# Side-chain swaps in a minibinder against a Sulfolobaceae DUF2299 protein

A glutamate set among hydrophobic strand residues marks the binding site on the target, a DUF2299 domain-containing protein from Sulfolobaceae. The binder is a helical design of 91 residues. All structures and effects on binding described here are computed, not measured.

Target sequence: MTLDQEITEWVKELGMKVEKLEGNNFFQIKVTPPLGGPSVAILRPKMEDTYYIFTIVVDIDVETQLKVLRQIMLDLMRMNVEFFLTPQGKPDKLHLARLVFADGLTKNQMLENLTLVKNAAYLAITWLKNGEDLQ

Starting binder: MSKYEEFRKKLKSASQKQLIKAMRQLPRLIYEAFFEEDEDGDFDDFGIYNFLFRLMLSSNREEKREALKEVMAKYKDDDDFLDALLESFRN

Folding the sequences together gives this model.
Amino acid sequence: MTLDQEITEWVKELGMKVEKLEGNNFFQIKVTPPLGGPSVAILRPKMEDTYYIFTIVVDIDVETQLKVLRQIMLDLMRMNVEFFLTPQGKPDKLHLARLVFADGLTKNQMLENLTLVKNAAYLAITWLKNGEDLQ
Amino acid sequence: MSKYEEFRKKLKSASQKQLIKAMRQLPRLIYEAFFEEDEDGDFDDFGIYNFLFRLMLSSNREEKREALKEVMAKYKDDDDFLDALLESFRN
């Protein structure tokens, strides 16, 4: 059984909904908690890659949310969550990501990283809803 | 041997995992070194963080090495910064 297959079975055992994603990655699935909350994409870009990317995308409005975005980025750095904005120039997406090495990956480590990215998304969404108070 | 020279040597033979671990530290280290104490500093775009994290998440090992070379050269006189990066190579 490949690790791609093991990850798929682990998320199913945890009660998550699994969907195959269309795209250019060698392995890509979307996992959704059973009672709602943000879905997480689990990606492996190329067959030879020895890591996974766990990621959530959050909608933003950089023109009105710049100060809040600075606070979100500080919190993400403290959580050791990777992030970037797209598209260049006038971003409207905040990508939250965690790079997870495949070597020795356990079910518990997979869950910890899924939880980390999900918590980062909740934190970002909370700031975006409440950040207008920083005006 | 200076910390800059030690880092250059380690970078030359660094694995993908070591490069990723080093790059993971850069956004925080850059912020702490140059922006944390100065809320009014020039933290006016997210370009450096976008670049570093997108590159870290890519499959391109040689581009990661080159990006680390550029950062290392820029901060070559900051021993505390270089010490933090060198820890990434001890795994």

That glutamate, target Glu82, forms a salt bridge with binder Arg24. Binder helices 2 and 3 cover the surrounding strands and a neighbouring target helix. Every swap is in the binder, and each mutant is compared with the parent, the best design up to that point.

## 1. Arg28Lys

Predicted affinity rises with Arg28Lys in helix 2, and this mutant becomes the parent. Both side chains are positively charged and only graze target Met77, so the contacts do not explain the gain.

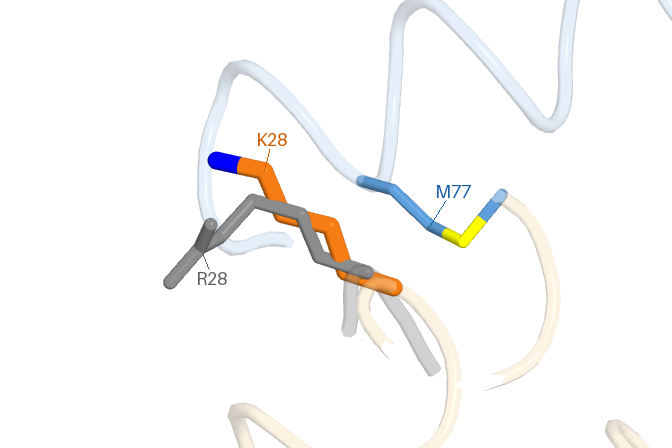
Arg28Lys beside target Met77, with the old side chain in gray, the new one in orange and the target in blue. These views use one predicted model apiece and draw its polar contacts as dashes; a bond that most other predictions lack is treated as absent in the text.

## 2. Lys28Ile, Phe46Met and Ser58Ala

Combining Lys28Ile, Phe46Met and Ser58Ala sends computed binding sharply down. In the parent's helix 3, Phe46 lies against target Leu66, Arg70, Met73 and Leu85, while Ser58 makes a backbone hydrogen bond to target Tyr51. The mutant cannot be placed reliably on the target, so its contacts are unknown and no single swap can be blamed.

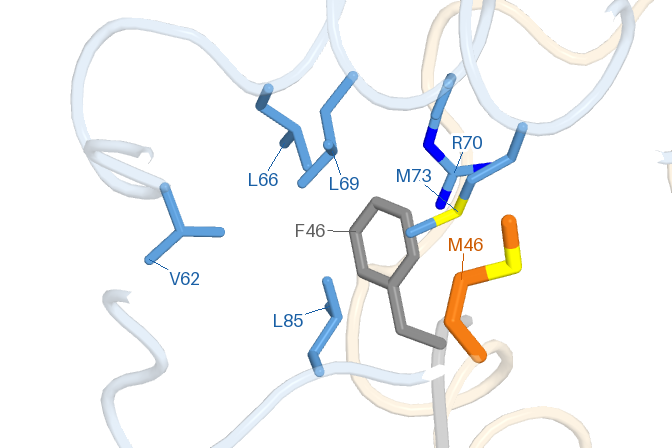
Phe46Met among target Leu66, Arg70, Met73 and Leu85.

## 3. Lys17Leu and Leu57Val

Lys17Leu with Leu57Val is expected to hurt. Position 17, in helix 2, stays against target Phe101. In helix 3, Leu57 reaches target Ile53, Phe84, Ala97 and Leu99, whereas valine gains Tyr51 but loses Phe84 and Ala97. The shorter side chain may fill this hydrophobic patch less well, though its effect is not isolated.

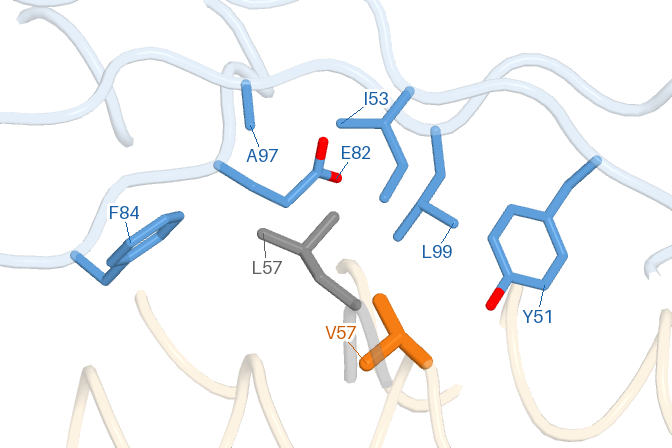
Leu57Val with target Tyr51, Ile53, Phe84, Ala97 and Leu99.

## 4. Ile20Leu

Ile20Leu, in helix 2, reduces predicted binding. Isoleucine rests on target Tyr51, Leu99 and Phe101. Leucine loses Tyr51, and contacts shift around the end of binder helix 3. Since these side chains are isomers, the position of the branch probably matters to the fit.

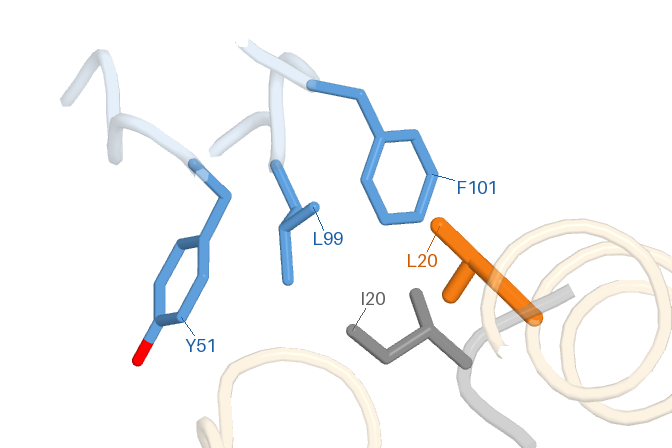
Ile20Leu with target Tyr51, Leu99 and Phe101.

## 5. Lys21Gly and Leu57Tyr

With Lys21Gly and Leu57Tyr, predicted affinity falls. Glycine gives up the contact with target Phe101 and may destabilize helix 2. Tyr57 hydrogen-bonds to target Glu82 but, like valine, loses target Phe84. Leucine may suit this patch better, although either swap could be responsible.

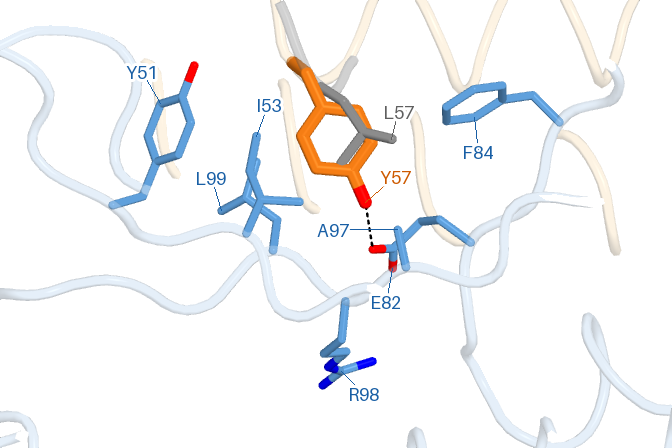
Leu57Tyr among target Ile53, Glu82, Phe84, Ala97 and Leu99.

## 6. Asp45Ser, Phe53Ser and Met56Leu

The helix 3 swaps Asp45Ser, Phe53Ser and Met56Leu greatly reduce predicted binding. The Phe53 ring lies on target Glu82 and Phe83, while serine hydrogen-bonds to the Phe83 backbone and touches Phe84. Leu56 keeps target Glu82 but loses Leu99, and Ser45 gives up a marginal contact with target Arg70. Lost nonpolar packing is a plausible cause.

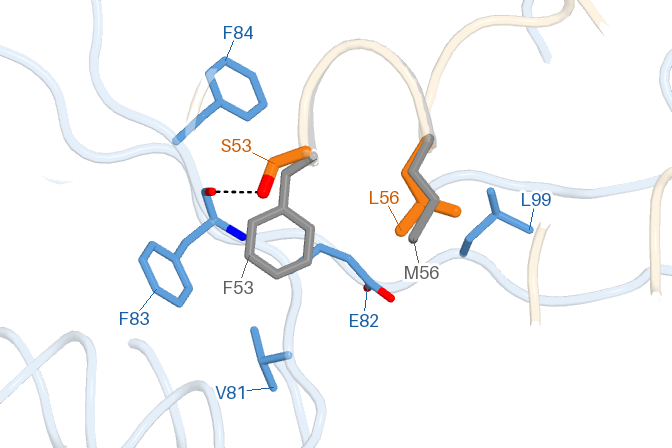
Phe53Ser and Met56Leu with target Glu82, Phe83, Phe84 and Leu99.

## 7. Lys21Arg

Predicted binding is essentially unchanged by Lys21Arg, and the parent stays. Unlike lysine, arginine makes no lasting contact with target Phe101, which suggests that this contact contributes little.

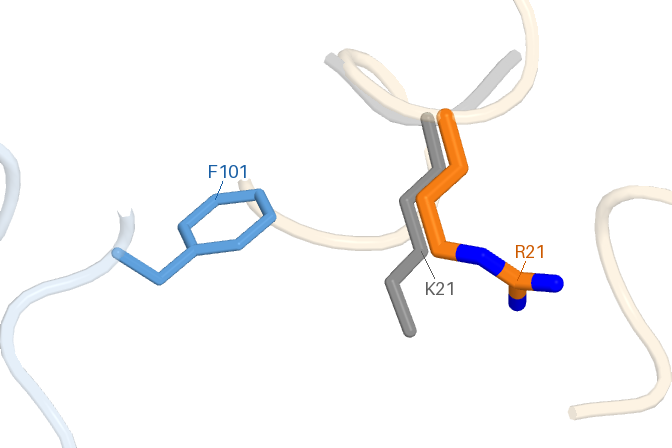
Lys21Arg near target Phe101.

## 8. Ile20Ser, Asp42Phe, Met56Phe and Ser58Glu

Predicted affinity falls steeply when Ile20Ser, Asp42Phe, Met56Phe and Ser58Glu come together. Ser20 loses target Tyr51 and Leu99, and Glu58 finds no stable partner. Phe42, in a loop, gains target Arg70 and Met73, while Phe56 keeps methionine's partners. A small polar residue at position 20 is a likely contributor, given that even leucine is unfavorable there.

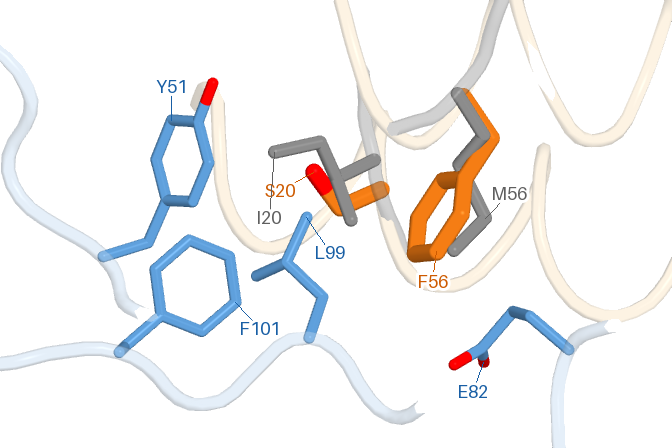
Met56Phe and Ile20Ser with target Tyr51, Glu82, Leu99 and Phe101.

## 9. Pro27Met and Tyr31Glu

Pro27Met with Tyr31Glu, both in helix 2, is expected to hurt severely. In the parent, Tyr31 covers target Leu74 and Met77, and Pro27 just reaches Met77. The mutant yields no trustworthy model of the complex. A carboxylate would plausibly suit this nonpolar surface poorly, but the swaps are not tested separately.

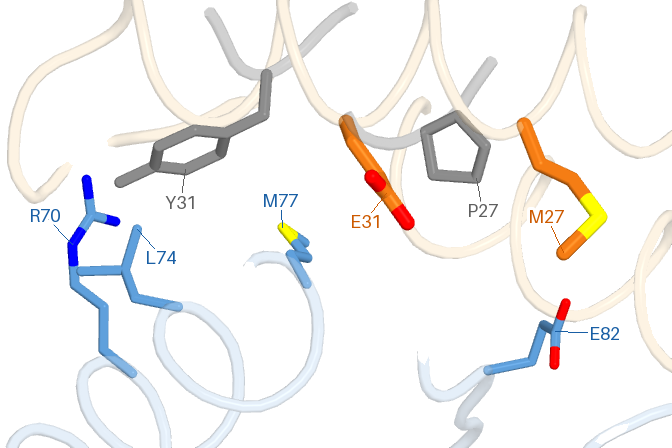
Tyr31Glu and Pro27Met with target Arg70, Leu74, Met77 and Glu82.

## 10. Phe43Asp

Phe43Asp, in helix 3, leaves computed binding about level and is not kept. The ring's contacts with target Val62, Leu85 and Pro91 disappear, and aspartate replaces none of them. This packing appears dispensable.

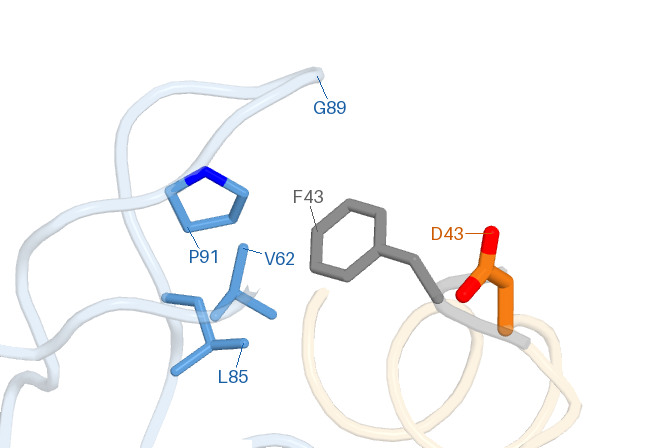
Phe43Asp near target Val62, Leu85, Gly89 and Pro91.

## 11. Phe43Leu

Predicted affinity hardly moves with Phe43Leu, so the parent retains phenylalanine. Leucine only brushes target Val62, Leu66 and Gly89, and binder Phe46 loses target Arg70. Position 43 again seems tolerant.

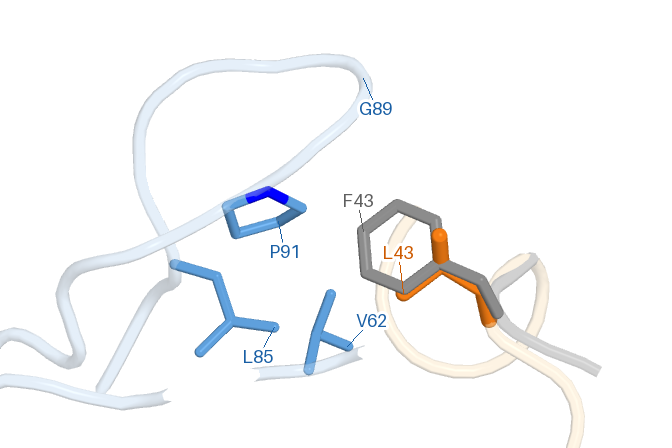
Phe43Leu near target Val62, Leu85, Gly89 and Pro91.

## 12. Phe53Ser

Computed binding goes down with Phe53Ser alone. Serine's hydrogen bond to the target Phe83 backbone apparently cannot replace the ring's packing against Glu82 and Phe83, and binder Met56 also loses target Leu99. The drop is smaller than in mutant 6, suggesting that Asp45Ser, Met56Leu or both add to the damage there.

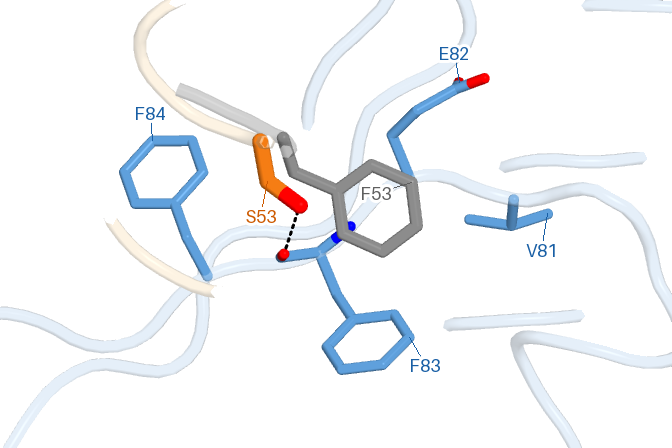
Phe53Ser with target Val81, Glu82, Phe83 and Phe84.

## 13. Lys21Ser, Glu37Ala and Asp42Glu

Together, Lys21Ser, Glu37Ala and Asp42Glu reduce predicted binding. Ser21 keeps only a faint contact with target Phe101. Of the loop positions, 37 has no consistent partner before or after, and 42 trades a glancing contact with target Leu66 for one with Arg70. These small changes leave the loss unexplained.

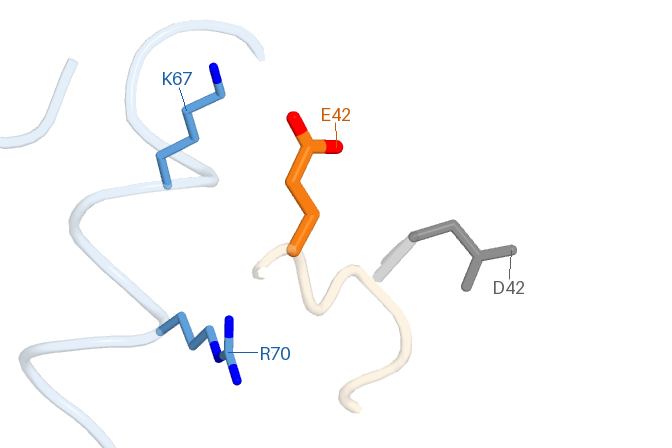
Asp42Glu near target Lys67 and Arg70, with the old binder superposed on the new pose.

## 14. Lys17Arg, Tyr49Ile and Ser88Val

Together, Lys17Arg, Tyr49Ile and Ser88Val improve predicted binding, and all pass into the parent. In helix 3, Tyr49 contacts target Met73, whereas isoleucine meets Met77 and Phe83, perhaps a better nonpolar fit. Arg17 stays on target Phe101, and Val88, in helix 5, is outside the interface. Binder Gly41 gains a backbone hydrogen bond to target Arg70, while binder Ser59 loses its bond to target Asp49. No one swap can be credited.

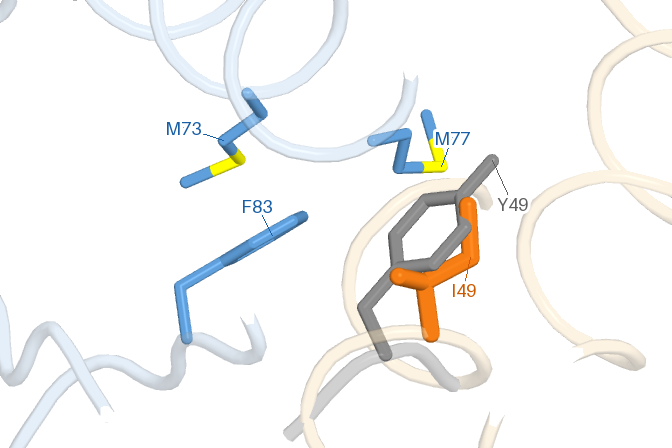
Tyr49Ile with target Met73, Met77 and Phe83.

## 15. Gly41Val and Arg54Phe

Gly41Val with Arg54Phe is expected to help, and both are carried forward. Val41, in a loop, preserves the backbone bond to target Arg70. Position 54, in helix 3, still meets target Phe84, where an aromatic ring may be a better partner than a charged chain. Binder Tyr31, Phe35 and Phe53 newly reach target Arg78, Leu74 and Met77, respectively, while binder Ile49 loses Met77. Either swap could drive the gain.

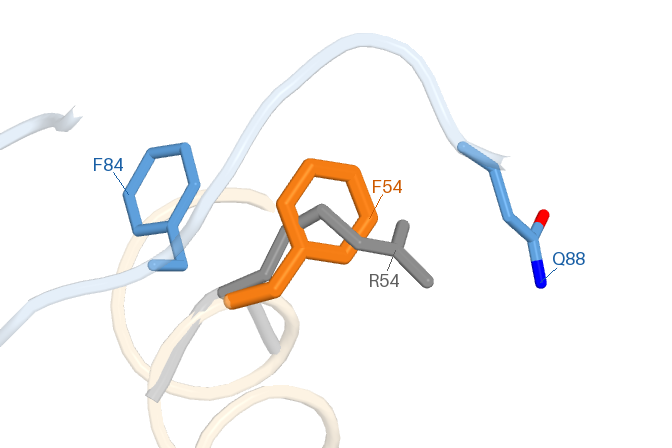
Arg54Phe beside target Phe84 and Gln88.

## 16. Pro27Ala, Phe46Leu, Phe54Tyr and Ser58Thr

With Pro27Ala, Phe46Leu, Phe54Tyr and Ser58Thr, computed binding goes up, and all are kept. Tyr54 stays on target Phe84 and is joined there by Thr58, where the parent's serine no longer holds a contact. Leu46 retains target Arg70 and Met73 but releases Leu74 and Phe83. Ala27 still only skims target Met77, though it may support helix 2 better than proline. The individual contributions are unresolved.

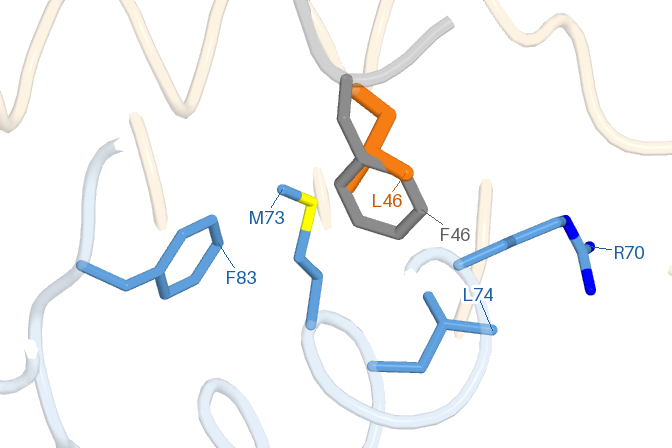
Phe46Leu with target Arg70, Met73, Leu74 and Phe83.

## What the target wants from a binder

Mutant 16 is the best design overall, with a confidently modelled interface and predicted binding far above the start. It carries Lys17Arg, Pro27Ala, Arg28Lys, Gly41Val, Phe46Leu, Tyr49Ile, Arg54Tyr, Ser58Thr and Ser88Val.

Final binder: MSKYEEFRKKLKSASQRQLIKAMRQLAKLIYEAFFEEDEDVDFDDLGIINFLFYLMLTSNREEKREALKEVMAKYKDDDDFLDALLEVFRN

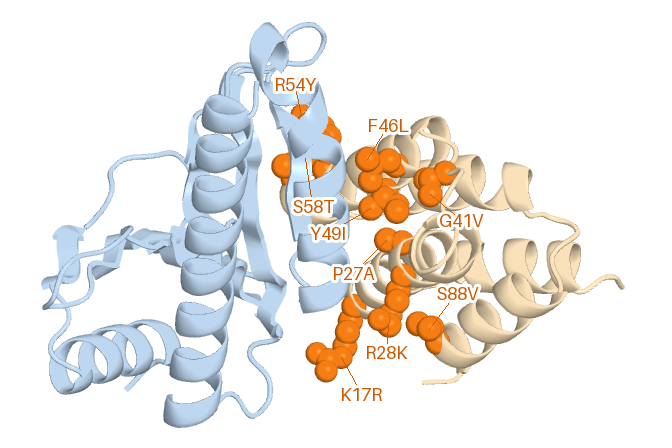
The final complex, with the target in pale blue, the binder in pale orange and side chains that differ from the start as orange spheres.

The predictions favor closely fitted hydrophobic side chains over the target strands. Single swaps support isoleucine at binder position 20, against target Tyr51, Leu99 and Phe101, and phenylalanine at 53, against target Glu82 and Phe83. Combined swaps point less firmly to leucine at 57, an aromatic ring at 54 and threonine at 58 around target Phe84. They also support aliphatic residues at binder positions 46 and 49, and tyrosine at 31 over target Leu74 and Met77. Binder Arg24 keeps its salt bridge to target Glu82, and binder Asn50 its hydrogen bond to the target Leu85 backbone, although neither is tested.

The predictions disfavor leucine at 20, serine at 53, and combinations that put serine at 20, glutamate at 31, or valine or tyrosine at 57. A new hydrogen bond is not expected to make up for lost packing at 53, whereas position 43 accepts even aspartate with little computed effect.